Side-chain chemistry at an antibody interface with a response regulator receiver protein

The site on this response regulator receiver protein, from the Microgenomates group, posed a mixed chemical problem. An antibody Fv had to cover aromatic and aliphatic side chains on helices while accommodating charged loops beside them, whose burial is costly without polar partners. All structures and effects on binding described here came from computation, and none was measured.

Target sequence: MKKILIIEDDFYIRSLYRQSFLNANYEVDEAADGDEALNLFKTRNYDIILLDIMLPRVNGLDVLRIIRSIASPKSKTSVFVMTNLGSGNETNEAMKIGANKCILKANYEPHQLVKEVDDYLLSKNTANASSQTTVPQSSS

Starting Fv: VH: DVQLKQSGPGLVQPSQSLSITCTVSGFGFTTLSYHWVRQSPGKGLEWLGVIIEFGVGFYNAAFISRLTISKDNSKSQVFFKMNSLQANDTGIYYCGRALSSTIIGYWGQGTSVTVSS VL: DIQMTQTTSSLSASLGDRVTISCRASQDVGNRVNWYQQKPDGTVKLLIYYSSNLYSGVPSRFSGSGSGTDYSLTISNLEQEDIATYFCQQYNGKVLTFGGGTKLEIK

This is the structural model for those sequences.
Amino acid sequence: MKKILIIEDDFYIRSLYRQSFLNANYEVDEAADGDEALNLFKTRNYDIILLDIMLPRVNGLDVLRIIRSIASPKSKTSVFVMTNLGSGNETNEAMKIGANKCILKANYEPHQLVKEVDDYLLSKNTANASSQTTVPQSSS
Amino acid sequence: DVQLKQSGPGLVQPSQSLSITCTVSGFGFTTLSYHWVRQSPGKGLEWLGVIIEFGVGFYNAAFISRLTISKDNSKSQVFFKMNSLQANDTGIYYCGRALSSTIIGYWGQGTSVTVSS
Amino acid sequence: DIQMTQTTSSLSASLGDRVTISCRASQDVGNRVNWYQQKPDGTVKLLIYYSSNLYSGVPSRFSGSGSGTDYSLTISNLEQEDIATYFCQQYNGKVLTFGGGTKLEIK
């Protein structure tokens, strides 16, 4: 089962995303601010994180910087940065820090966002399977 | 400058429907959330519901059976329709525009609604 | 639903005074508390969001504090224009709930 962390201050947007990913068979954790998010990140592993750039009291990019700075393979967890307004500066900075994709919320209904995440994880798993390929799958 | 201008009737007969239009000035209408809150003598300020980006509504359970919130992005208008009004629905009805979160940042002028027999 | 309680329903103070209005949530709301001012004409404005952040254009004599279940709004150097009813409001869930309000009068 794929695991996602949704970091979004807006309860209604977060609820809508949560339900959409539950319907797509994800295990879903939620955080409404950066402190909740980082606490969950410390104690659990995720296949992907959805990170709103606009969080209370902190810039979501600061959360991303912390995630990318830890001395652990978890620092490479896939992160999609979510934004309400398509500022080129914020998008460019997110990619520099290490976001895997930036999503303009207005362009994606929840089911389309699920598809973007599914397609991304499938592409990543196909690449990982090729490199790992020790295929002791059914035979082990 | 952001303004929310409300229109709608001030006097409603019991069992009738209440319709209020909230017209929003400023840009960014489509990506923002819009709340409805009423104020009554017996219950004070009471949240009724919200319409968010994508046109999805979330409603206070006490009102969900008779309240619909909708919007028209091309006109920058939010619509409030509540059916089956009774005397205890008398009050002032406000629309509100959320900031970049669920925080109501701007309020309309209010629509005074009296439900009389 | 999360209840927000303002135990003081009205308050009288003199110009220049420092006034504190209290608000208690029935459970921890994670600083997701706003403060609103409702003028006698019904006009409502946001003062403070996320417990302590002053909204743009609000005079600096307004401040907010608190955490967990206990929150407060402070007005320093009270002015005539501060005659209003003040509401706390939480947004830590689906349903937004408001305190009963504290009406501030100048004596």

Numbering runs sequentially along each chain. Binder residues are marked heavy or light, and unmarked residues belong to the target. Initially, heavy Trp47, Val50, Ile52, Phe58 and Thr102 gathered around the target's Tyr12, while light Arg32 formed salt bridges with Asp9, Asp33 and Glu36. Each mutant was made from, and compared with, the running best, which changed only when predicted binding improved.

Light Lys94Pro replaced a CDR-L3 lysine that lay against Phe11 and made a backbone hydrogen bond to Tyr12. Predicted affinity was essentially unchanged. Proline kept both interactions, suggesting that neither needed the charge.

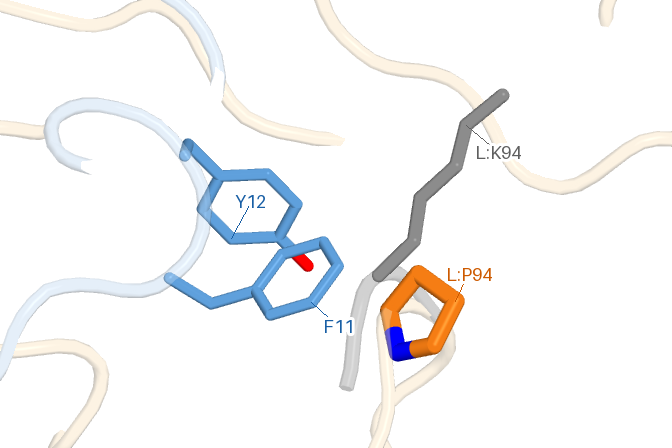
Light Lys94Pro, with the old side chain gray, the new one orange, and target Phe11 and Tyr12 blue. Throughout, dashed lines are the polar contacts of just the one model drawn; a bond that most other predictions lack is treated as absent in the text.

Light Gly93Tyr added a ring where glycine had grazed Phe11 and Tyr12. The predicted effect was neutral. Tyrosine found no stable partner on the target.

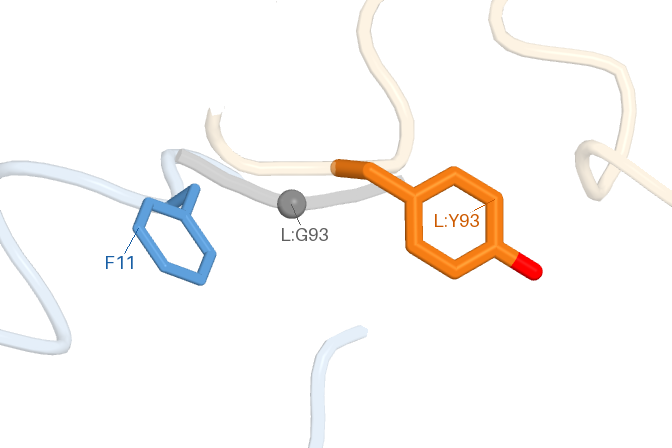
Light Gly93Tyr near target Phe11.

Heavy Thr31Tyr and light Tyr50Asp came together. The threonine had touched Ala106, while the tyrosine had hydrogen-bonded to Asp33 and rested against Pro56 and Arg57. This mutant was predicted to bind worse. Heavy Tyr31 reached Asn84 as well as Ala106, and light Asp50 traded the ring's contacts for a salt bridge with Arg57. Placing a carboxylate near Asp33 may have been costly, but neither substitution was tested alone.

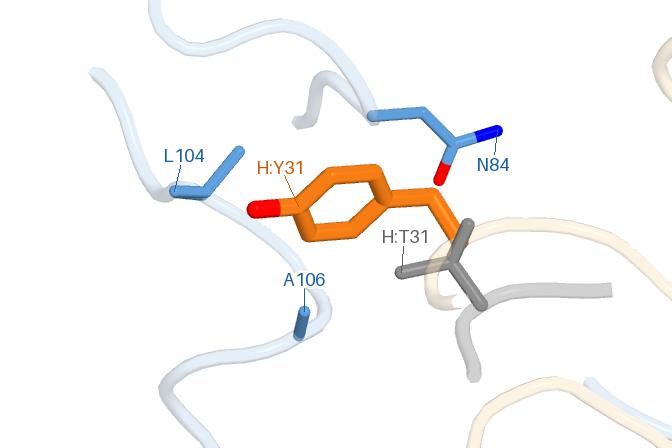
Heavy Thr31Tyr with target Asn84, Leu104 and Ala106.

Heavy Ile52Phe and heavy Phe54Asp altered CDR-H2, where isoleucine had contacted Tyr12 and Ile13, and phenylalanine had covered Leu16, Tyr108, Glu109 and Pro110. Predicted affinity decreased sharply, and the complex could not be modelled reliably. Crowding near Tyr12, or a charge on a largely nonpolar patch beside Glu109, could have been responsible.

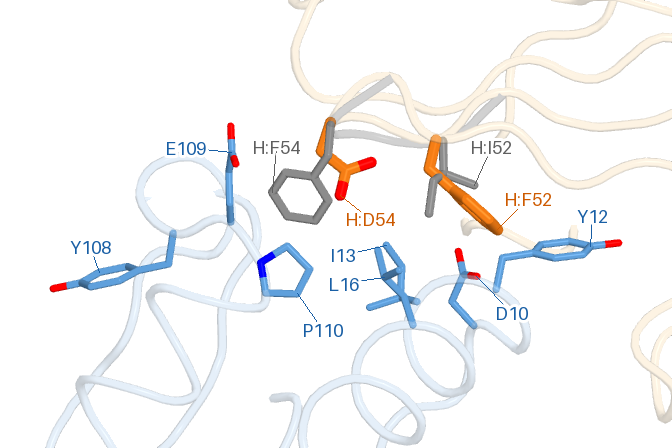
Heavy Ile52Phe and Phe54Asp laid onto the earlier pose, with target Tyr12, Ile13, Leu16 and Tyr108 to Pro110.

Heavy Ser100Leu enlarged a CDR-H3 residue in marginal contact with Met54 and Asn84. The predicted effect was strongly negative. No dependable binding geometry emerged, leaving no contacts to explain the loss.

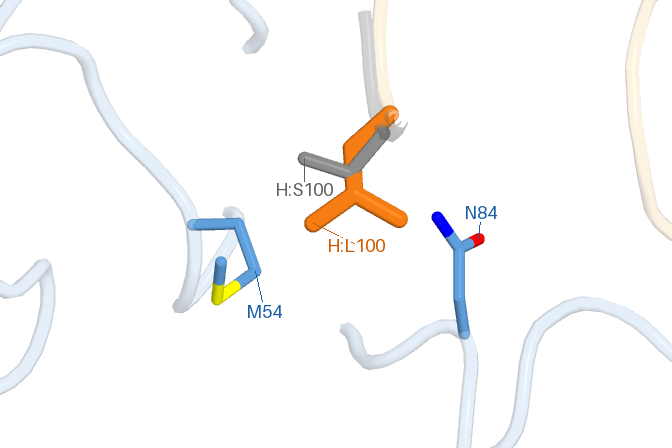
Heavy Ser100Leu laid onto the earlier pose, beside target Met54 and Asn84.

Heavy Ser33Val changed a CDR-H1 serine that just reached Asp10. It was predicted to impair binding severely, and the antibody's placement became uncertain. A small hydroxyl group plausibly suited the neighboring carboxylate better than a branched hydrocarbon.

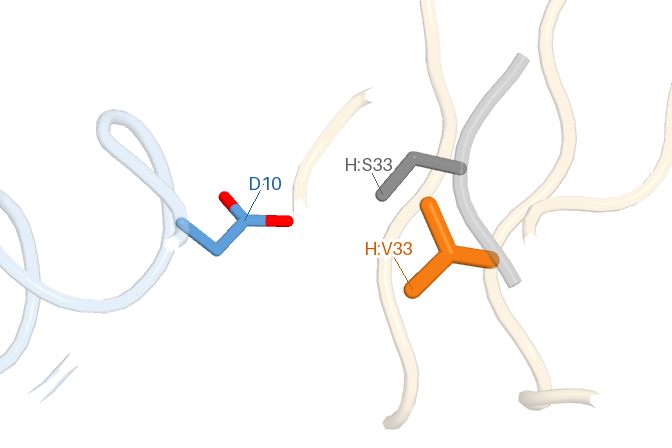
Heavy Ser33Val beside target Asp10.

Heavy Phe54Trp enlarged the ring over Leu16 and Tyr108 to Pro110, while light Leu96Gln replaced a residue at the fringe of Tyr12. The pair was predicted to improve binding and became the running best. Tryptophan contacted Ile13 and Tyr17 along with Leu16, Glu109 and Pro110, whereas glutamine remained peripheral. Heavy Phe58 also gained Leu16, although heavy Ile52 lost Ile13. Broader coverage by the indole was a plausible cause, but the substitutions were not separated.

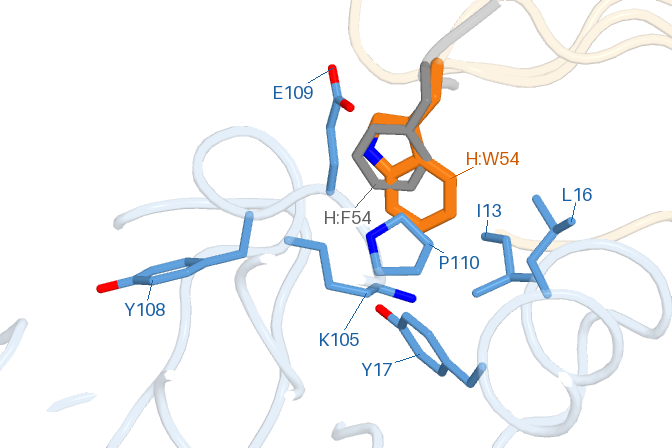
Heavy Phe54Trp among target Ile13, Leu16, Tyr17, Glu109 and Pro110.

Heavy Leu32Phe changed a residue with no persistent target contact. Predicted affinity held level. The ring likewise failed to engage the target.

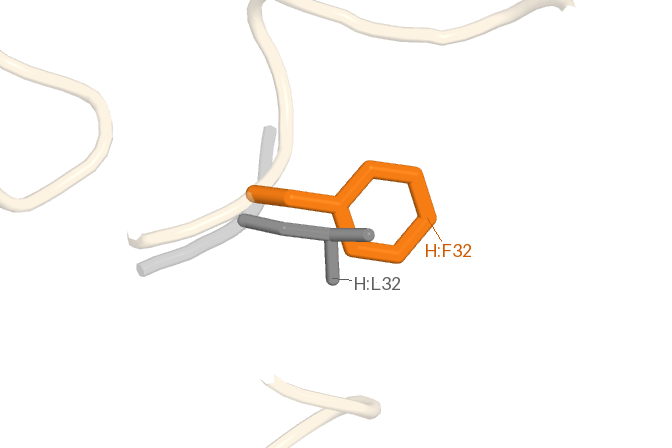
Heavy Leu32Phe, with no target residue close enough to draw.

Light Gly93Ser returned to the glycine bordering Phe11 and Tyr12. The mutant was predicted to bind about as well as the running best. Serine brushed the same rings, apparently adding little.

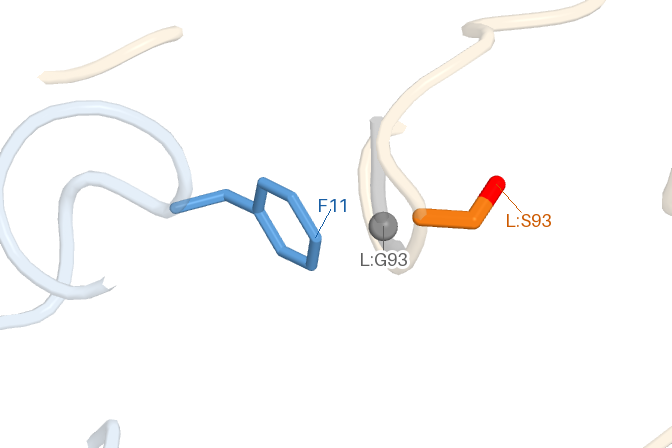
Light Gly93Ser near target Phe11.

Light Arg32Lys exchanged the CDR-L1 arginine, then salt-bridged to Asp33, for another cation. Predicted affinity decreased. Lysine lost the bridge and only skimmed Ala32, suggesting that charge could not replace the reach and hydrogen-bonding geometry of the guanidinium group.

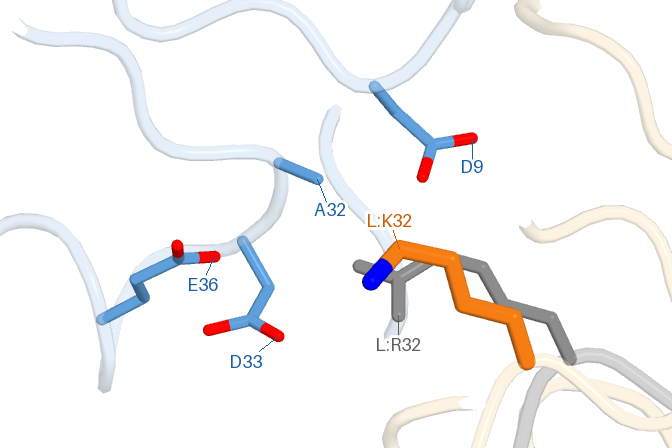
Light Arg32Lys with target Asp9, Ala32, Asp33 and Glu36.

Heavy Ser100Val was combined with light Gly93Tyr. The serine now lay against Met54, and the glycine still bordered Phe11 and Tyr12. The predicted effect was negligible. Both replacements reproduced the existing contacts, so their extra bulk seemingly went unused.

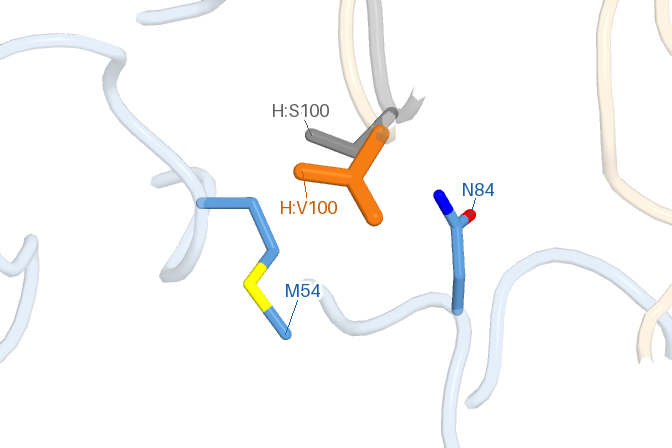
Heavy Ser100Val beside target Met54 and Asn84.

Heavy Glu53Leu removed a CDR-H2 carboxylate in loose contact with Asn84, Lys105 and Ala106. This mutant was predicted to bind better and was carried forward. Leucine settled against Ile13, Lys105 and Ala106, and heavy Trp54 gained a hydrogen bond to the Lys105 backbone. Heavy Thr31 also met Asn84, and heavy Ile52 regained Ile13. Glutamate had formed no salt bridge with the lysine, so a hydrocarbon probably offered closer packing at a lower cost in shedding water.

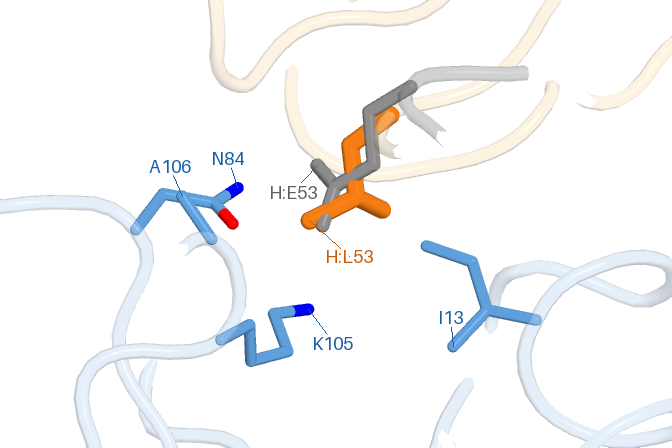
Heavy Glu53Leu among target Ile13, Asn84, Lys105 and Ala106.

Heavy Ile52Thr shortened the side chain touching Tyr12 and Ile13. Predicted affinity increased, making this the running best. Threonine retained only Ile13. Elsewhere, heavy Trp54 exchanged packing against Tyr108 for Lys105, and light Arg32 hydrogen-bonded to the Ala32 backbone, while heavy Thr31 and heavy Ser100 lost packing against Asn84 and Met54, respectively. The smaller residue may have let its neighbors settle, although these mixed changes did not clearly explain the gain.

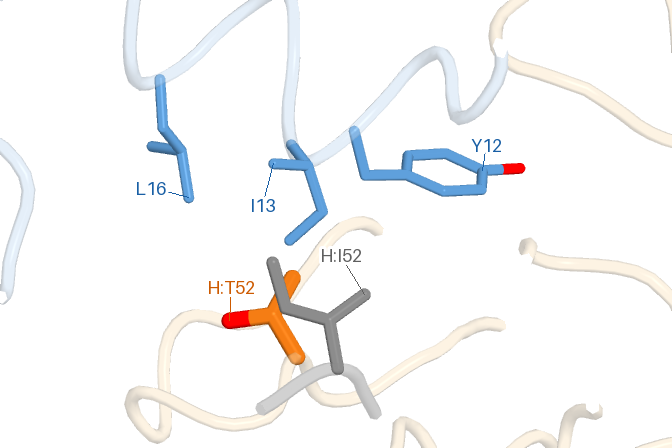
Heavy Ile52Thr with target Tyr12, Ile13 and Leu16.

Heavy Phe58Tyr and heavy Ser100Gly altered a ring spanning Tyr12, Ser15 and Leu16 and a serine with a backbone hydrogen bond to Asn84. The predicted effect was negative. Glycine kept that bond, while tyrosine lost Ser15. Either a poorly accommodated hydroxyl or a more flexible CDR-H3 could have contributed.

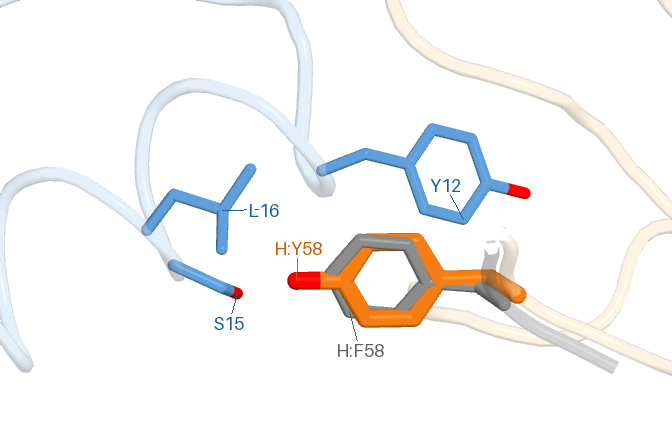
Heavy Phe58Tyr with target Tyr12, Ser15 and Leu16.

Heavy Thr30Ser removed a methyl group from a residue that scarcely reached Ala106. Predicted binding stayed much the same. Serine kept the glancing contact, consistent with a peripheral position.

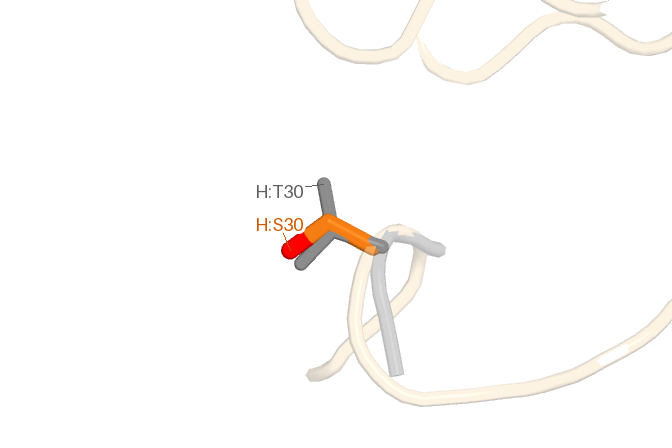
Heavy Thr30Ser, with no target residue close enough to draw.

Heavy Leu32Phe was paired with heavy Val56Thr. The leucine now grazed Asn84, and the valine rested on Leu16. No appreciable change in affinity was predicted. Phenylalanine reached Leu85, and threonine, shaped much like valine, kept Leu16. Heavy Thr31 and heavy Ser100 gained contacts around Asn84, but these evidently brought no net benefit.

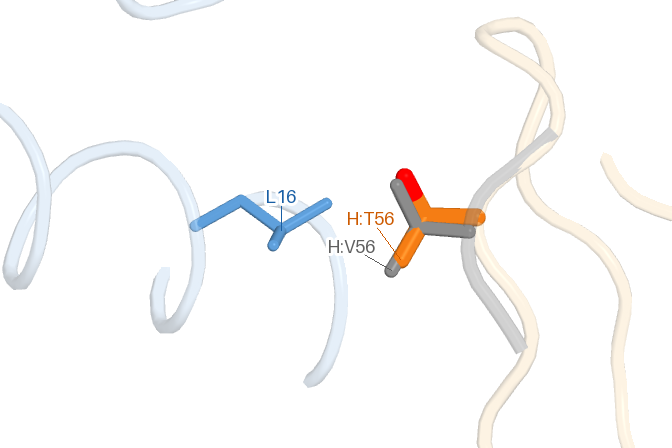
Heavy Val56Thr beside target Leu16.

Heavy Ser100Met replaced the serine linked to Asn84 by a backbone hydrogen bond. The mutant was predicted to bind neither better nor worse. Methionine traded that bond for contact with Met54, while heavy Ser101 gained packing and a hydrogen bond with Asp9. The changes may have balanced out. Size alone therefore seemed unlikely to explain the leucine result, which arose in an earlier background.

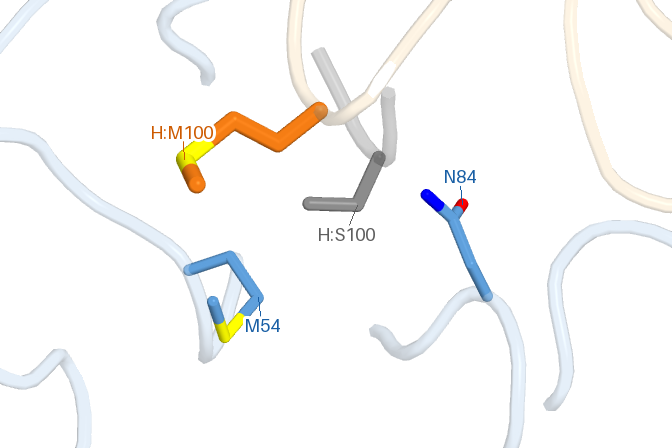
Heavy Ser100Met beside target Met54 and Asn84.

The best design overall carried heavy Ile52Thr, Glu53Leu and Phe54Trp together with light Leu96Gln. It was predicted to bind far better than the starting Fv, and its interface was modelled with confidence.

Final Fv: VH: DVQLKQSGPGLVQPSQSLSITCTVSGFGFTTLSYHWVRQSPGKGLEWLGVITLWGVGFYNAAFISRLTISKDNSKSQVFFKMNSLQANDTGIYYCGRALSSTIIGYWGQGTSVTVSS VL: DIQMTQTTSSLSASLGDRVTISCRASQDVGNRVNWYQQKPDGTVKLLIYYSSNLYSGVPSRFSGSGSGTDYSLTISNLEQEDIATYFCQQYNGKVQTFGGGTKLEIK

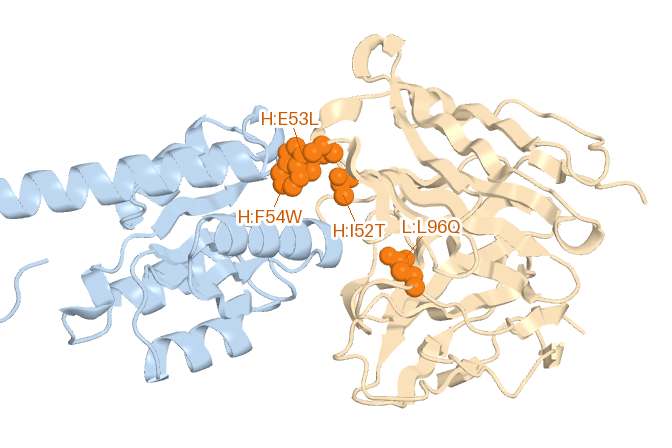
The final complex, with the target pale blue, the binder pale orange and side chains that differ from the start as orange spheres.

Taken together, the predictions favored a largely nonpolar CDR-H2 against the target's helices: compact threonine at heavy 52 beside Ile13, leucine at heavy 53 against Lys105 and Ala106, and a broad aromatic at heavy 54, although tryptophan was only introduced alongside light Gln96. Heavy Trp47, Val50, Phe58 and Thr102 enclosed the target's Tyr12. On the charged loops, the favored design kept light Arg32 against Asp9 and Asp33, and light Tyr50 against Pro56 and Arg57. Heavy 30, 32 and 56 and light 93 and 94 tolerated the substitutions tried, without predicted gain.

The predictions argued against lysine at light 32, valine at heavy 33 and, at least in the starting background, leucine at heavy 100. They also disfavored, as pairs, heavy Phe52 with heavy Asp54, heavy Tyr31 with light Asp50, and heavy Tyr58 with heavy Gly100. Each of those pairs made an aromatic contact residue more polar, so the safer reading was to preserve those rings and keep polar partners beside the target's aspartates.